Designing a minibinder against a BlaI/MecI/CopY family regulator

The target is a BlaI/MecI/CopY family transcriptional regulator from Lachnospiraceae.

Target sequence: MNRKTLSPRQLQVMEILWEAKEGMTASAIVKSSPDLQINTVQASLRSLVAKKYVQVGDIVYSGTVLSRSYIPLVSREEYLEMSCRQLSRLSGPSLVFANFIQAEKNEALLDELEEMIQQRKKELKEGE

Starting binder sequence: SRNLRLIIKNRFLAGPYTEIVRELKRRGAPEAEIQENTEFAQFHKRQLRKAIRRYEADLAAAQ

Folding the sequences together gives this model.
Amino acid sequence: MNRKTLSPRQLQVMEILWEAKEGMTASAIVKSSPDLQINTVQASLRSLVAKKYVQVGDIVYSGTVLSRSYIPLVSREEYLEMSCRQLSRLSGPSLVFANFIQAEKNEALLDELEEMIQQRKKELKEGE
Amino acid sequence: SRNLRLIIKNRFLAGPYTEIVRELKRRGAPEAEIQENTEFAQFHKRQLRKAIRRYEADLAAAQ
């Protein structure tokens, strides 16, 4: 599936859709954020549908009129995974990740991270 | 955990955009390019804050 890099406005729309429990109309998306205008949201939605990040969902009422609702096809997790894959070819662990480990004070988070690393190492060894 | 994976990914993505913004400012790059990359960094920082908050809430609920 071919996914293109999103603009900041397109990401803002996706963030709103990802936080919603159900599909949203363009009007509802505009109401969620004071810095968005209806024309910008409609243009972003057209682009997001074309890029297959969003699909048209059910027809619903927006006030007194029937409107298209929109739902995300690409989840927050999927978007971040794709973004990380695009970036990860540059290096091994980044300075930012190393600084995260040094600064993290939550031992339970560090323990869970360690478990994830050990599980992945085990998977790689078994795949040999 | 779902929220831990989100923390890791957003840490990984926010750092490079922050570094790109610093370098663009140092070089005197066009303001539109600086602003675009600033917005990407801010997006990942927002996702990071949400993921941390949710991770800590899950941890508290598990006692």

Every structure and effect on binding here is computed, so each is a plausible estimate and none is a measurement.

1. After E36F/F40L, the predicted affinity for the target is higher than that of the starting binder, our first reference. In binder helix 2, F36 keeps the contact with target P8 and adds S7, while L40 keeps P8 but gives up target L11. An aromatic ring may suit proline better than glutamate does, though neither substitution is tested alone. This variant becomes the reference.

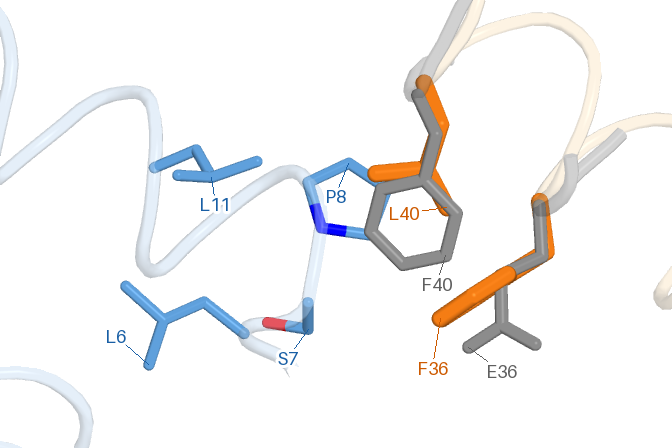
E36F/F40L near target L6, S7, P8 and L11, with old side chains gray, new ones orange and target residues blue. Throughout, dashed lines are the polar contacts of just the one model drawn; only those that persist from model to model count as bonds in the text.

2. Predicted affinity for the L4I/P16Y/F43N variant goes down sharply. In helix 1, I4 retains target L109 and E112 but loses L113 and M116, while position 16 still meets target L87. In helix 2, N43 sets a polar amide against target L11 in place of a ring. Poorer hydrophobic packing may be responsible, and the reference stands.

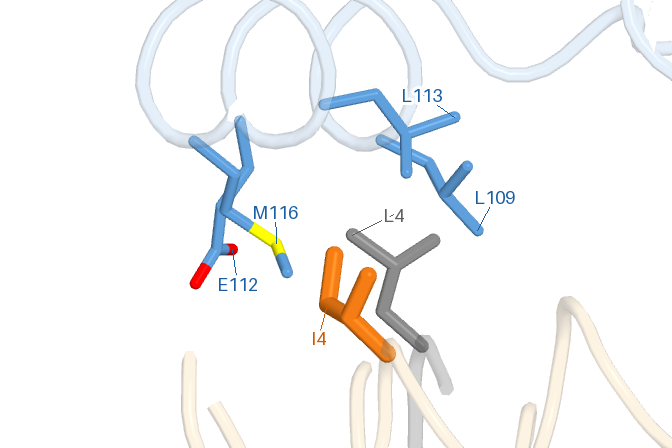
L4I beside target L109, E112, L113 and M116.

3. The sequence containing R2Q/E39L/Q47N is predicted to bind far more loosely. In the reference, binder R2 and E39 form salt bridges with target E77 and R9, and Q47 hydrogen-bonds to target E15 and R76. Removing both charges and shortening the amide may disrupt these pairings, but the variant cannot be placed reliably on the target. It is discarded.

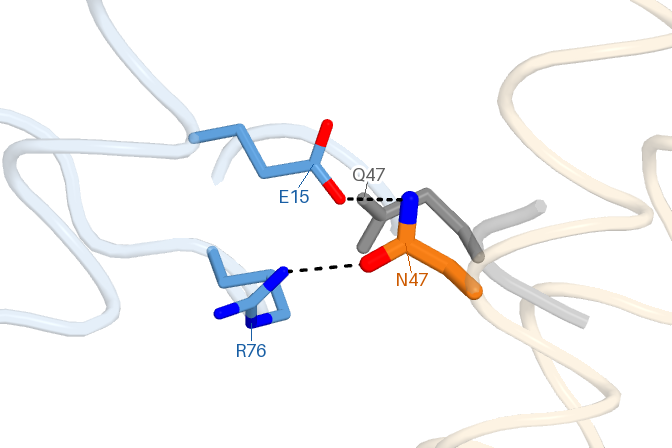
Q47N with target E15 and R76.

4. The E39D/Q47E/E56L variant of the binder loses much of its predicted affinity and is also dropped. It shortens the acid that paired with target R9, puts a negative charge near target E15, and replaces a residue that only grazed target N106. Repulsion at position 47 is plausible, although there is no dependable model of the complex to show it.

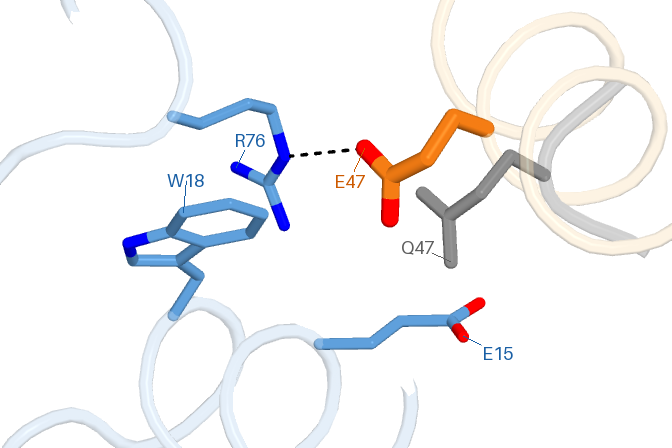
Q47E near target E15, W18 and R76.

5. P16Q/F36Y/L40F improves predicted binding. Q16 still lies against target L87 and adds a hydrogen bond to its backbone, which proline cannot donate. Y36 keeps target P8 but not S7, and F40 regains target L11. Binder Y17 and I20 now reach target L87 and L90, so a closer fit along helix 1 may contribute. All three substitutions enter the reference.

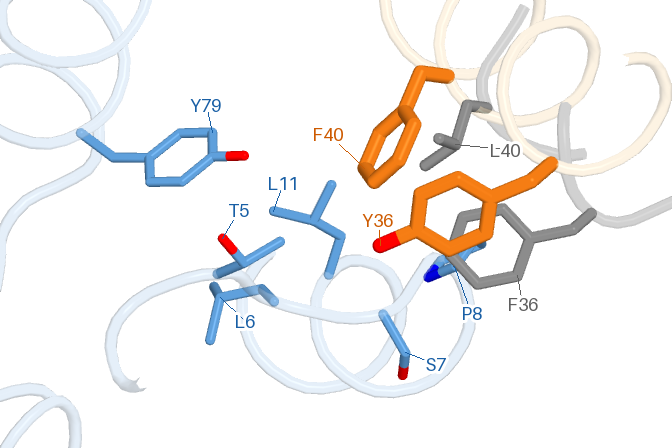
F36Y/L40F around target S7, P8, L11 and Y79.

6. After F40V/Q47R, the computed affinity is lower. The small V40 holds target P8 but loses L11. R47 replaces the hydrogen bonds of glutamine with salt bridges to target E15 and E19, yet binder K50 loses its own bridges to those acids, and R47 sits near the positive target R76. New salt bridges may add little when they displace existing ones. The reference is retained.

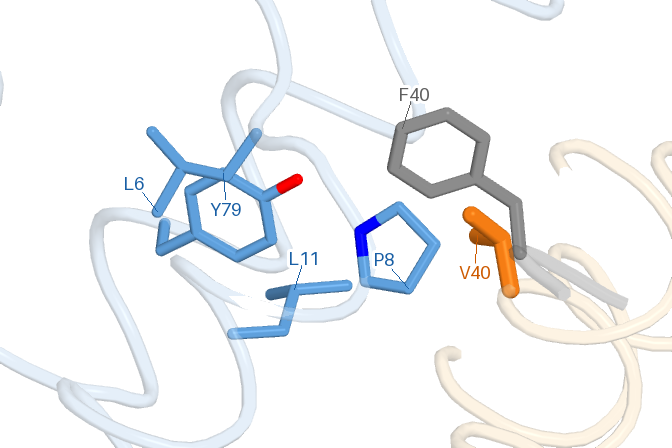
F40V among target L6, P8, L11 and Y79.

7. Predicted affinity for the K9L/F40L variant goes up. Binder K9 lay against target L80 and C84, with no salt bridge in the reference. L9 keeps both contacts and also touches target E81, while L40 again releases target L11. Leucine plausibly covers this largely nonpolar patch without burying a charge, though the credit cannot be divided. This pair is carried forward as the reference.

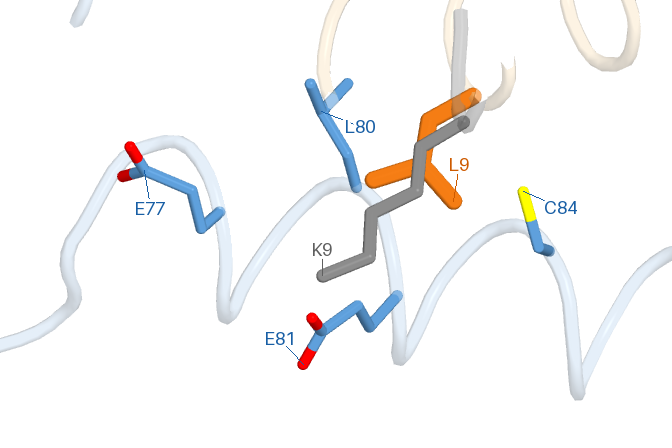
K9L facing target E77, L80, E81 and C84.

8. The sequence containing L4E/I7V/L9K is expected to bind about as tightly as the reference, which stays. Positions 4 and 7 lose their steady contacts around target F100, L109 and L113, and K9 pairs with target E81. The binder shifts and picks up target G92 and L95, which may offset the lost packing.

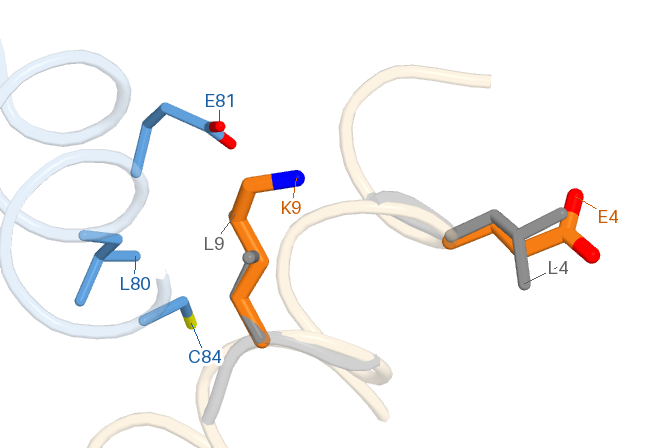
L4E/L9K with target L80, E81 and C84, the old binder overlaid on the new pose.

9. The L13S/L40V variant loses predicted affinity. Binder L13 in helix 1 rested on target L80, S83 and C84, whereas serine merely brushes C84 and L87. V40 still meets target P8. Lost nonpolar bulk is a likely cause, apparently outweighing new salt bridges to target R9 and E15. Neither substitution is kept.

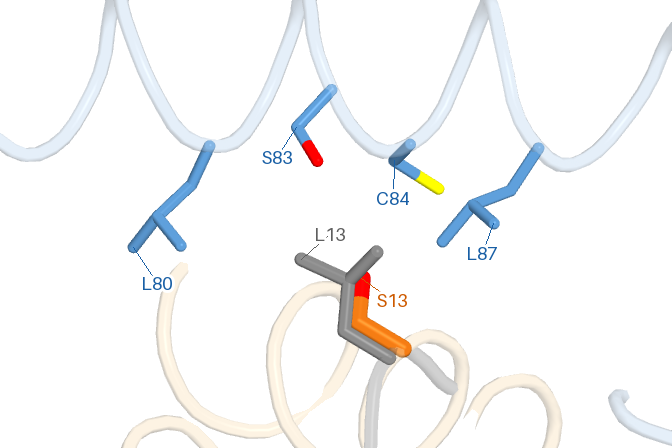
L13S beside target L80, S83, C84 and L87.

10. L13I/L40W greatly weakens predicted binding and is set aside. The leucines it replaces contacted target L80, S83 and C84 from position 13, and target P8 from position 40. Isoleucine branches nearer the backbone and tryptophan is much larger, so either might fit poorly, but the binder's placement is too uncertain to tell.

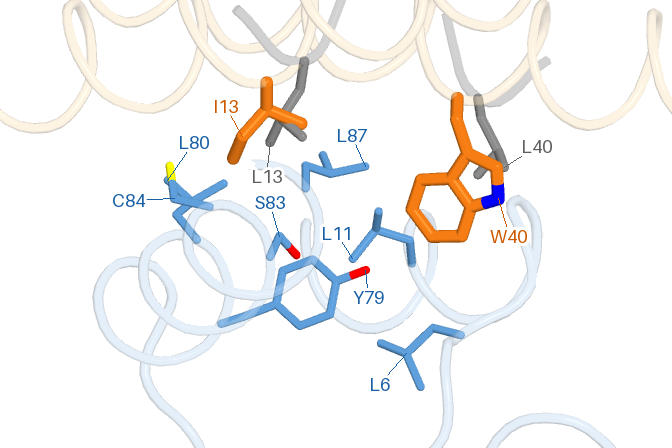
L13I/L40W with target L6, L11, Y79, L80 and C84.

11. After I8R/F12Y/Y36F, the modelled affinity is about the same. R8 gives up the contact with target F100, Y12 keeps target C84 but loses S88 and V96, and F36 covers target S7 and P8 as tyrosine did. The contacts do not explain why these losses cost so little. The reference is unchanged.

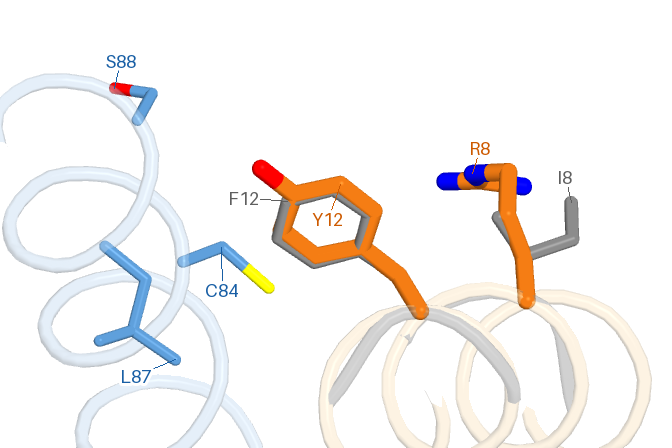
I8R/F12Y with target C84, L87 and S88, the old binder superimposed on the new pose.

12. Predicted affinity for the Q16R/H44L variant goes down, so it is not adopted. Both before and after, position 16 only skims target L87, and position 44 only skims target L80. Binder R11 leaves target F100 as binder L4 reaches it. These small changes offer no clear explanation.

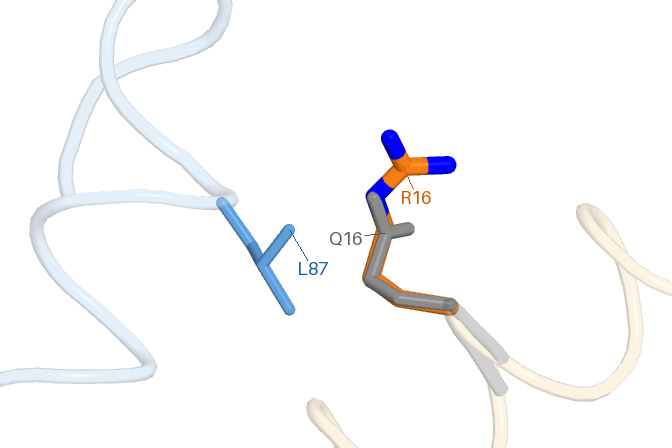
Q16R next to target L87.

13. The sequence containing S1H/I8V is predicted to bind with roughly unchanged tightness. At the binder's N terminus, H1 keeps a hydrogen bond to target E112, loses the backbone one and adds contact with target M116. V8 meets target F100 as isoleucine did. The exchanges appear to balance, and the reference stays.

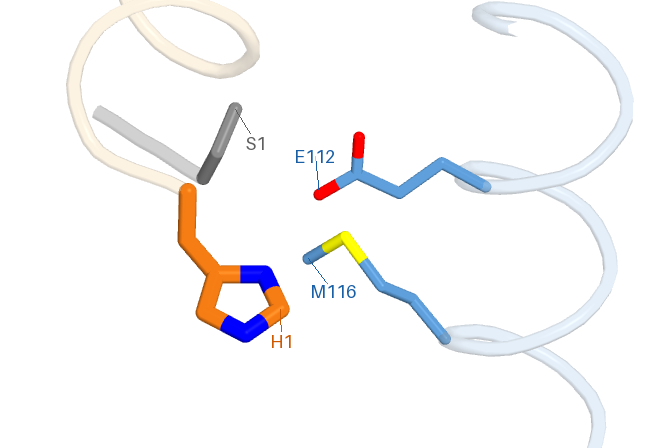
S1H beside target E112 and M116.

14. The F12I/Q16L variant roughly keeps its predicted affinity. The smaller I12 retains target C84 but no longer reaches S88 or V96, while L16 settles against target L87, which glutamine hardly touched. One hydrophobic contact may compensate for another. Neither substitution is carried forward.

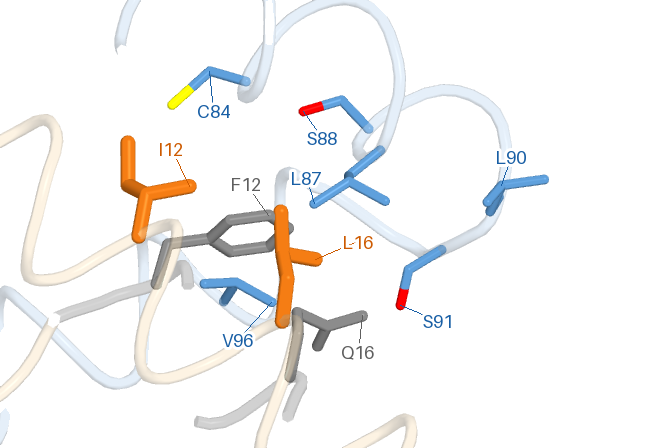
F12I/Q16L near target C84, L87, S88 and V96.

15. Q16R/Y55Q has essentially no effect on predicted binding. R16 now lies against target L87 and hydrogen-bonds to its backbone. In helix 2, Q55 keeps target L109 but loses the tyrosine's hydrogen bonds to target E112 and the A108 backbone. Those bonds may be dispensable, or offset by the gain at position 16. The reference holds.

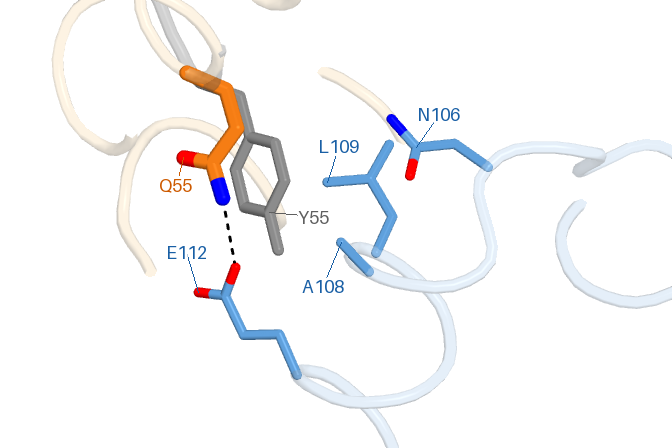
Y55Q among target N106, A108, L109 and E112.

16. After N10Y/H44Y, the expected affinity is about the same, and the reference remains. Y10 keeps target L80 and adds a hydrogen bond to target R76, while Y44 trades a marginal contact with L80 for packing against target L11. Binder Q47 meanwhile loses its hydrogen bonds to target E15 and R76, suggesting that the new contacts simply replace old ones.

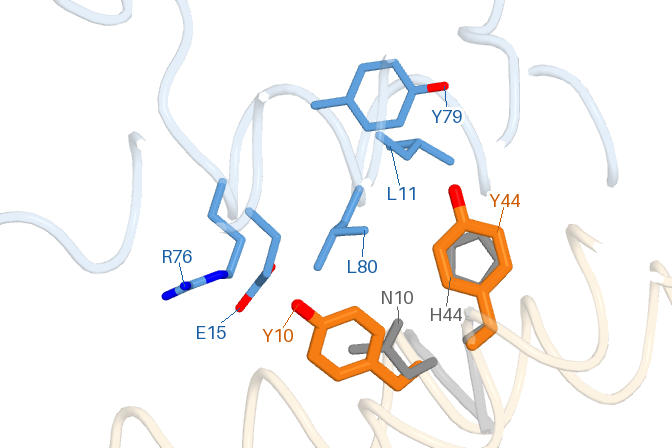
N10Y/H44Y with target L11, E15, R76, Y79 and L80.

17. Predicted affinity for the L40F/Y55A variant goes down, and it is rejected. F40 extends its contacts from target P8 to target L6, S7 and L11. A55 loses the tyrosine's hydrogen bonds and scarcely reaches target L109. Since earlier variants tolerate F40 and Q55, lost packing at position 55 is the likelier cause.

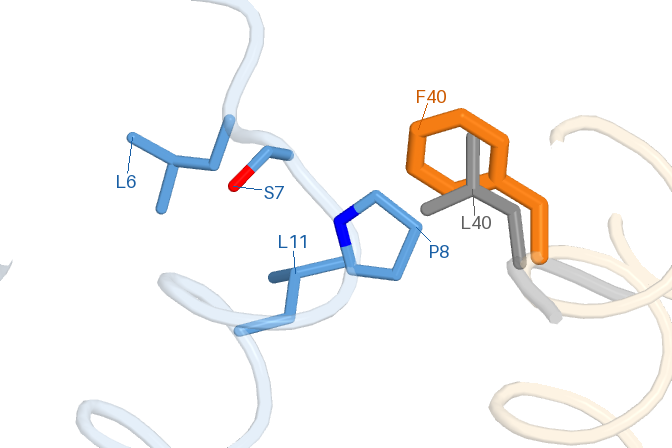
L40F against target L6, S7, P8 and L11.

The best design overall is variant 7, which carries K9L/P16Q/E36Y/F40L relative to the start and is predicted to bind far better, with a confidently modelled interface.

Final binder sequence: SRNLRLIILNRFLAGQYTEIVRELKRRGAPEAEIQYNTELAQFHKRQLRKAIRRYEADLAAAQ

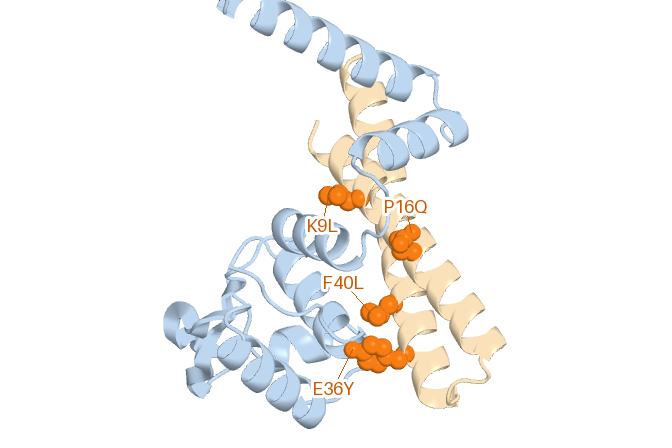
The final complex, with the target pale blue, the binder pale orange and side chains that differ from the start as orange spheres.

What does this target want from a binder? Every variant combines substitutions, so preferences at single positions are inferences. Along binder helix 1, the predictions favor leucines at 9 and 13 against target L80 and C84. Binder L4, I7, I8 and F12 extend the nonpolar face toward target V96, F100 and L109, though each can change in some combination, and position 16 accepts varied side chains.

Along helix 2, the predictions favor an aromatic residue at 36 and leucine or phenylalanine at 40, both over target P8. They also favor keeping F43 against target L11, E39 near target P8 and R9, and enough side chain at 55 to reach target L109. A neutral Q47 fits between target E15 and R76, with binder K50 and R54 pairing with the nearby acids. Substitutions to avoid, because they appear only in variants predicted to bind more weakly, include serine or isoleucine at 13, valine or tryptophan at 40, asparagine at 43, alanine at 55, and every replacement tried at 39 and 47.